The target is a tail fiber assembly protein from Burkholderiaceae, or possibly one domain of it: MKTMTVYQTDHDGCYLYPVVANELALQPDSFNIPYGAVETEPPAAASGMVAQWSNGAWATVLDNRSTALYVASTGAQYPIGGSVEVGGASVSYNGLGPIPSWLTTTAPAAPAGQ

The starting design is a 94-residue minibinder: SKEEKIKKKVKKVKKFIEKYLKKNKVEFVFEIYGNKLMVELPKLMIQISFPPWDDLIYLIIQKSKDKKEVIEFNEEEFEKEYKKEIKKHLKKII

In silico complex, binder last:
């Protein structure tokens, strides 16, 4: 039985893990590729990066999905994917790519005095 | 656990499809990849995916490498509709 390695992605196209796909029993030379898996091997991603499949290609992007983030104007803790109003527009950040200017990694300073 | 719930759903759906295909004398092959049930038929592949990384359940109907239909469900919709939706596609090949 023939096999091939394919590369599982998540909802955002970020690489998760390799999967071995088996040749179909009823259609030789075709393989049971799981949904969301791609046939192209992802590039190696340096620390702080993740490989993302988009528009038929891999790219490495910054991975801030586990980074503690704060709304720059208020200091409130920012959950990935949340909505924030900036200049009258609703914006959000999925944790992939550069951190937008309306967010910061700097935790808010403690209030001066009590 | 979410993993145990997924295993139970996979077994339940597999039993349903297997019973239906055997009743209608349709050739099939099952494969299970943890959170995914895959059903090979002569001219169709059906995949049901229960990804642990999101809250949706996916039914994928693949007629060829380049021809797929993807149907998304939340858990409640899936429990109410999966039999009807799967039968709809299987009837086309019986």
């Amino acid at each position: 039985m023939k096999t091939m390695t394919v590369y599982q992605t998540d909802h955002d196209g970020c690489y998760l893990y390799p999967v071995v796909a088996n040749e179909l029993a009823l259609q030789p030379d075709s393989f049971n590729i799981p949904y969301g898996a791609v046939e192209t091997e992802p590039p190696a991603a340096a620390s702080g990066m993740v490989a993302q499949w988009s528009n038929g290609a891999w790219a490495t992007v910054l991975d801030n999905r586990s980074t503690a983030l704060y709304v720059a104007s208020t200091g409130a803790q920012y959950p990935i994917g949340g909505s924030v109003e900036v200049g009258g527009a609703s914006v959000s950040y999925n944790g992939l790519g550069p951190i937008p200017s309306w967010l910061t990694t700097t935790a808010p300073a403690a209030p001066a005095g009590q | 656990s979410k993993e145990e719930k997924i295993k139970k759903k996979v077994k339940k759906v597999k039993k349903f499809i297997e019973k239906y295909l055997k009743k209608n004398k349709v050739e099939f092959v099952f494969e299970i990849y943890g959170n995914k049930l895959m059903v090979e038929l002569p001219k169709l592949m059906i995949q049901i995916s229960f990804p642990p990384w999101d809250d949706l359940i996916y039914l994928i109907i693949q007629k060829s490498k380049d021809k797929k239909e993807v149907i998304e469900f939340n858990e409640e919709e899936f429990e109410k509709e999966y039999k009807k939706e799967i039968k709809k596609h299987l009837k086309k090949i019986i």

The site consists mostly of target loops, notably the nonpolar run L24, A25 and L26, followed by Q27, and the stretch N32 to Y35. The binder faces them with its strands. Its E40 hydrogen bonds to the backbone of target A25 to Q27, M38 lies against target N32 to P34, and Q47, Y58, I60 and V70 surround target Y35. From a loop, binder W53 reaches target Q8, D10 and L16.

Every structure and outcome here is predicted by computer, and none is measured. Each mutant changes the binder and is compared with the best design so far, from which it is made.

The first mutant, Y33Q with M38W, ranks higher. On strand 1, Y33 hydrogen bonds to target N32 and the V20 backbone, whereas glutamine only grazes them. On strand 2, tryptophan meets the same target residues as methionine: N32, I33 and P34. Its broad ring may cover them better, though the two changes cannot be judged separately. Elsewhere, binder V29 and M45 gain contact with target L26 and L24, while binder K36 loses a hydrogen bond to target Q8. Both changes are kept.

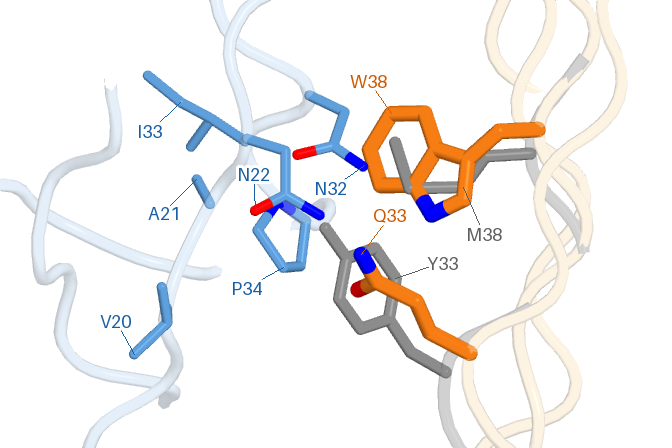
Y33Q and M38W near target V20 and N32 to P34, with old side chains gray, new ones orange and target residues blue. Only one of the repeated predictions is pictured each time, with dashes for its possible hydrogen bonds; some don't hold up in repeat predictions, and the text doesn't count them.

With Q33R, W38N and E40F, computed binding goes down sharply. No reliable bound arrangement emerges, so the new contacts are unknown. Plausible costs are the loss of the large ring over target N32 to P34 and of the glutamate's hydrogen bonds to the target backbone.

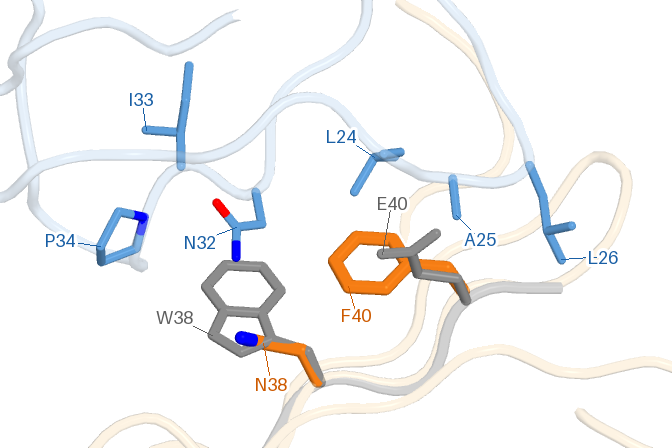
E40F and W38N, overlaid on the earlier design's pose, beside target L24 to L26 and N32 to P34.

The combination Q33H, K43Q and V70N ranks far lower. Histidine stays at the margin of the interface, and loop position 43 loses only a faint touch on target Q27. On strand 5, N70 still meets target Y35 and even adds a hydrogen bond. These contacts do not explain so large a fall.

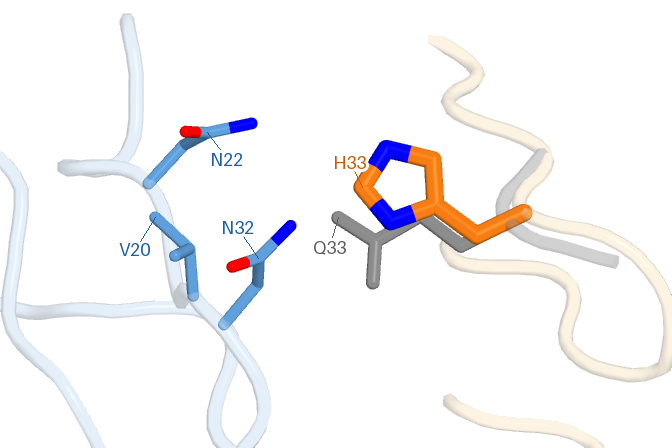
Q33H beside target V20, N22 and N32.

For I60T with V70I, the predicted effect is negative. Isoleucine at 70 maintains contact with target Y35, but the smaller, more polar threonine on strand 4 hardly reaches it. The ring probably loses some useful nonpolar cover.

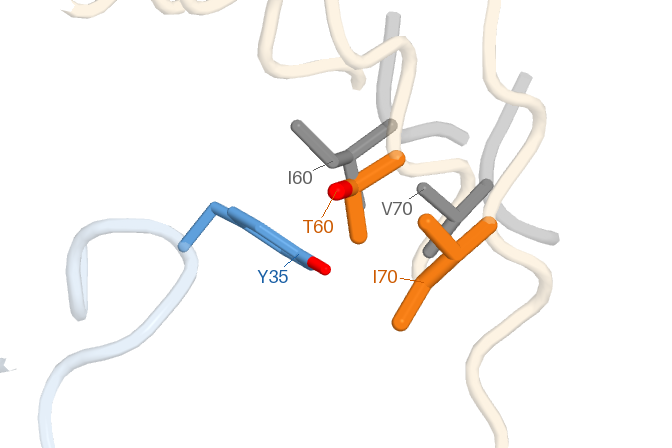
V70I and I60T around target Y35.

I60L with K65L ranks lower. Leucine is as large as isoleucine but branches differently, and it makes no lasting contact with target Y35. Loop position 65 gives up a marginal contact with target E39, and binder M45 leaves target N32. Shape may therefore matter at 60 as well as hydrophobicity.

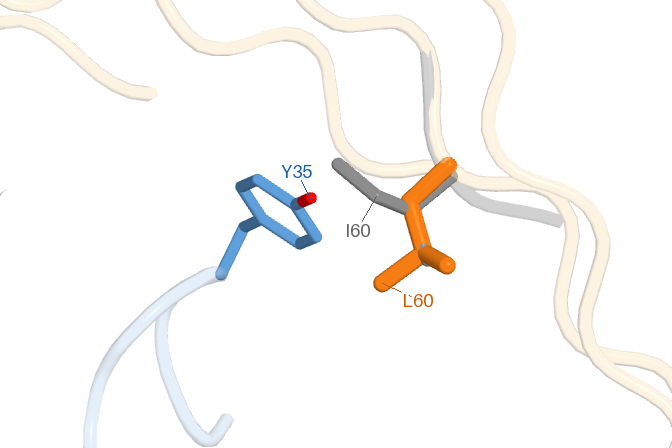
I60L beside target Y35.

When K36E, E40G and Q47M are made together, computed binding goes far down. On strand 2, E36 keeps contact with target P34 and adds a hydrogen bond to the target Y35 backbone. However, glycine has no side chain to engage target L24 to L26. On strand 3, methionine loses the glutamine's hydrogen bonds to the backbone of target I33 and Y35, along with its other contacts. The losses appear to outweigh the gain.

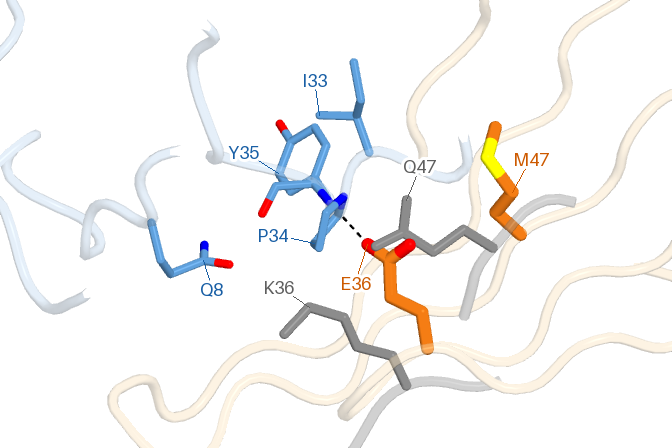
K36E and Q47M with target Q8 and I33 to Y35.

The predicted effect of E31Y, K36F and P42K is positive. On strand 1, E31 hydrogen bonds to target N22 and N32; tyrosine instead rests on target L24 and bonds to the backbone of target A25. F36 extends the lysine's contact with target P34 to Y35, while loop position 42 remains peripheral. Aromatic rings plausibly suit these nonpolar surfaces. Binder Q33 also gains a hydrogen bond to the target V20 backbone. All three changes are carried forward.

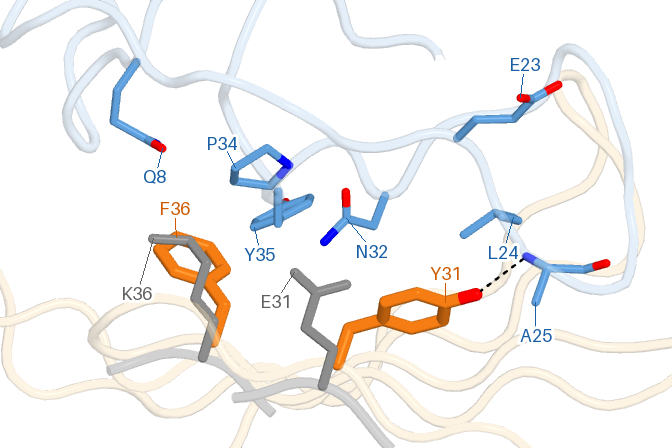
E31Y and K36F with target L24, A25, N32, P34 and Y35.

A mutant carrying W53I and D54H ranks far lower. Before the change, W53 spans target Q8, D10, L16 and Y17, while its loop neighbor D54 only brushes target H11. The mutant cannot be placed on the target with confidence. Losing the wide ring is the likelier cause, though the lost charge may contribute.

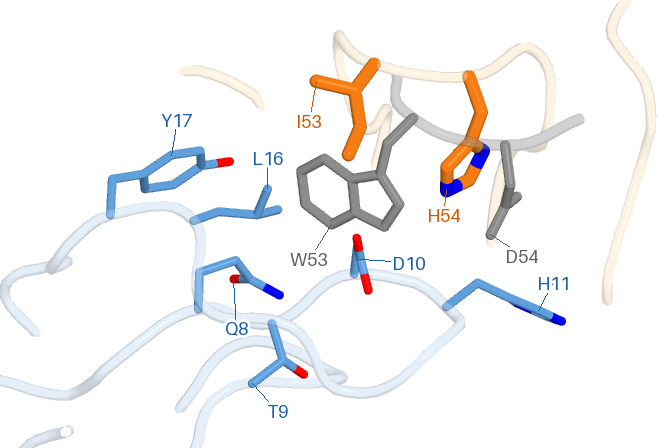
W53I and D54H near target Q8 to H11, L16 and Y17.

Y31E with E40R sends computed binding steeply down. Glutamate at 31 recovers its hydrogen bond to target N32 but abandons target L24 and A25. Arginine at 40 still touches target L24, yet loses the bonds to the backbone of target A25 to Q27. A carboxylate can accept hydrogen bonds from backbone NH groups, which arginine cannot. Neither position now bonds to this loop, which may explain the drop.

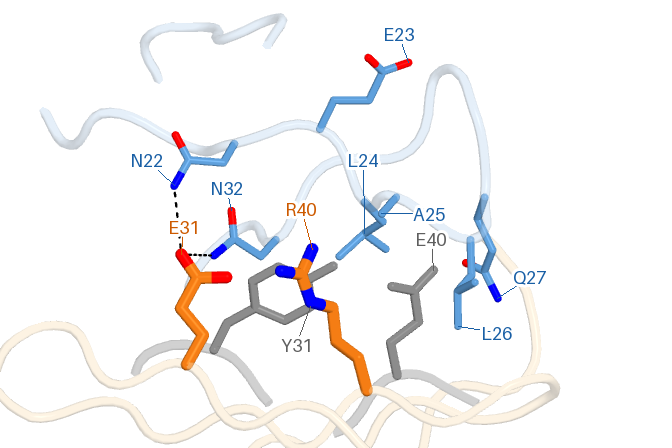
E40R and Y31E with target N22 to Q27 and N32.

E27R with F36L leaves computed binding about the same. Binder loop position 27 loses its contact with target L26, and leucine at 36 holds target P34 but not Y35. Those lost contacts seem dispensable. Neither change is kept.

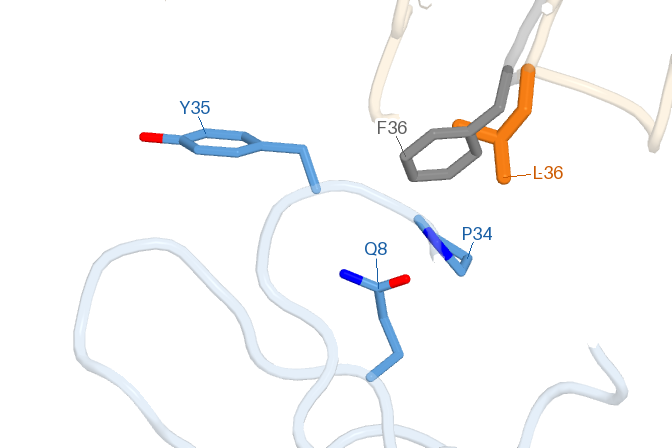
F36L near target Q8, P34 and Y35.

With E40V and F73Y, computed binding goes up. Valine gives up the glutamate's backbone hydrogen bonds and sits against target L24 and Q27, while the backbone of binder L44 gains a hydrogen bond to target Q27. Position 73, on strand 5, has no stable target contact before or after, so E40V is the likelier contributor, though it is not tested alone. A compact nonpolar group may avoid the cost of burying a charge while Y31 still bonds to the loop. Both changes join the best design so far.

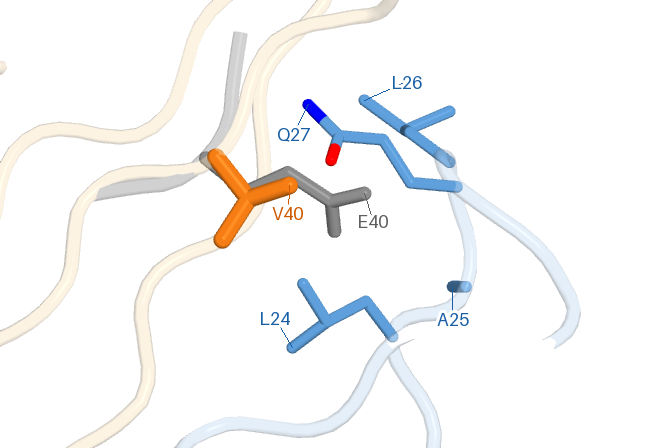
E40V beside target L24 to Q27.

F28L with Q47V has a strongly negative predicted effect. Loop residue F28 has only a slight contact with target L26 to lose. Q47, in contrast, lies against target P34 and Y35 and bonds to the backbone of target I33 and Y35, and valine does none of this. The binder shifts, and its W53 leaves target Y17. As with Q47M, this suggests that the amide helps position the binder.

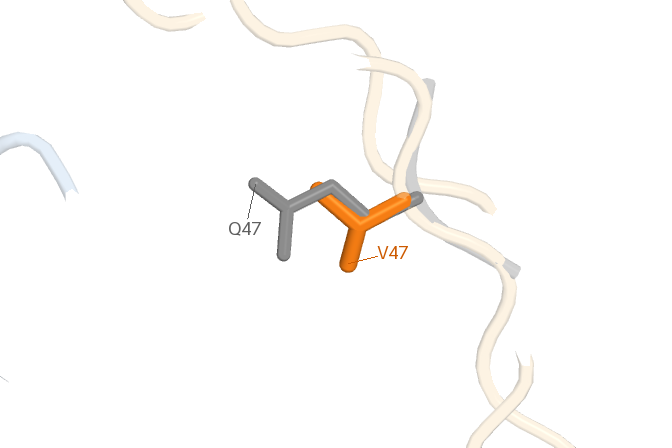
Q47V, with the old binder overlaid on the new pose.

Together, F28A, F36W and L44R rank far lower. A28 still skims target L26, W36 keeps target P34 and adds Q8, and loop residue R44 retains the backbone hydrogen bond to target Q27. The contacts offer no clear reason for the result.

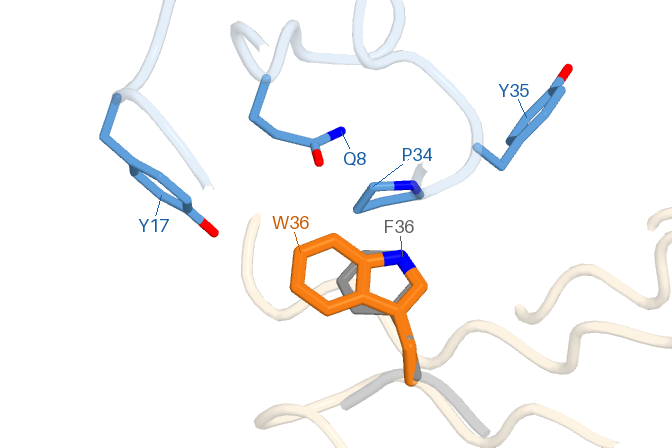
F36W among target Q8, Y17, P34 and Y35.

For Y31F with M45V, computed binding goes down a long way. Phenylalanine stays on target L24 but, lacking the hydroxyl, cannot bond to the target A25 backbone. Position 45, on strand 3, is marginal either way, and binder V40 loses contact with target Q27. The hydroxyl looks valuable, although M45V may share the responsibility.

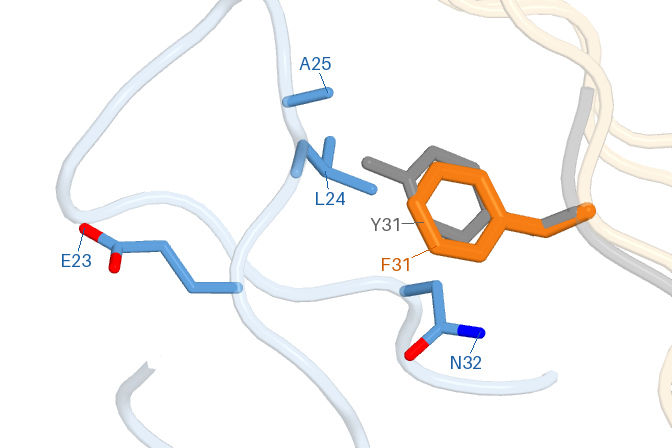
Y31F with target E23 to A25 and N32.

The pair Y31W and I60K ranks much lower. Tryptophan lies against target N22 and N32 instead of L24 and A25, and lysine at 60 loses contact with target Y35. A new hydrogen bond from binder Y58 to target H11 apparently does not compensate.

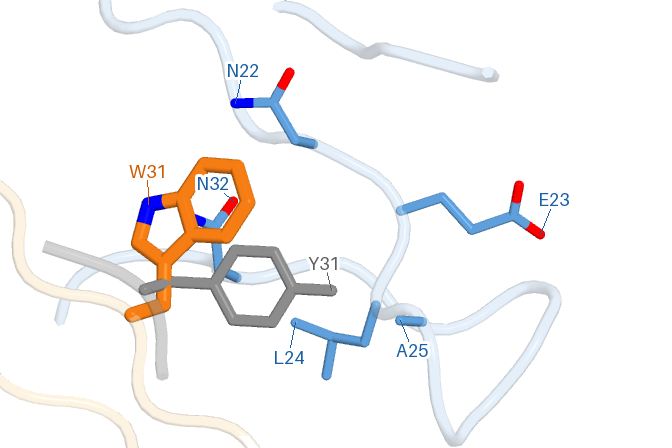
Y31W with target N22 to A25 and N32.

The predicted effect of Q33L with F36M is roughly neutral. Leucine drops the hydrogen bond to the target V20 backbone and makes only light contacts, while binder Y31 gains contact with target N32. Methionine covers target P34 as phenylalanine does. Both positions seem fairly tolerant, and neither change is adopted.

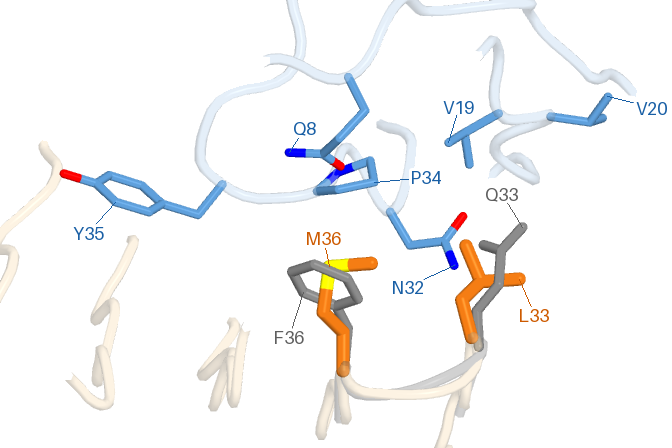
Q33L and F36M near target V19, V20, N32 and P34.

The best design overall carries E31Y, Y33Q, K36F, M38W, E40V, P42K and F73Y, and ranks far higher than the start: SKEEKIKKKVKKVKKFIEKYLKKNKVEFVFYIQGNFLWVVLKKLMIQISFPPWDDLIYLIIQKSKDKKEVIEYNEEEFEKEYKKEIKKHLKKII

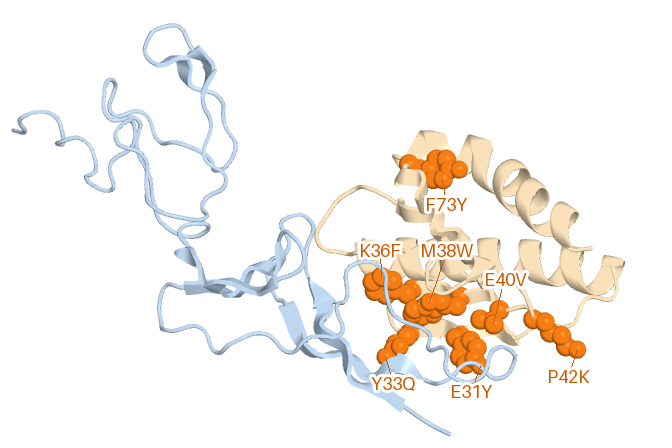
The whole final complex, with the target pale blue, the binder pale orange and side chains that differ from the start as orange spheres.

What does this target want from a binder? Since the changes come in groups, preferences at single positions are inferences. The predictions favor nonpolar cover of the target's loops, secured by hydrogen bonds to their backbone. At target L24 to Q27, that means tyrosine at binder position 31, supplying both ring and hydroxyl, and a compact valine at 40. At target N32 to Y35, it means tryptophan at 38, the glutamine amide at 47, and isoleucine at 60 alongside binder Y58 and V70. Tryptophan at 53 covers the patch around target Q8 and L16.

There is more freedom at binder position 36, where phenylalanine, leucine and methionine fare similarly, and at 33, which accepts glutamine or leucine. The predictions disfavor mutants that shrink the binder's tryptophans at 38 and 53, replace its Y31, Q47 or I60, or put glycine, phenylalanine or arginine at 40.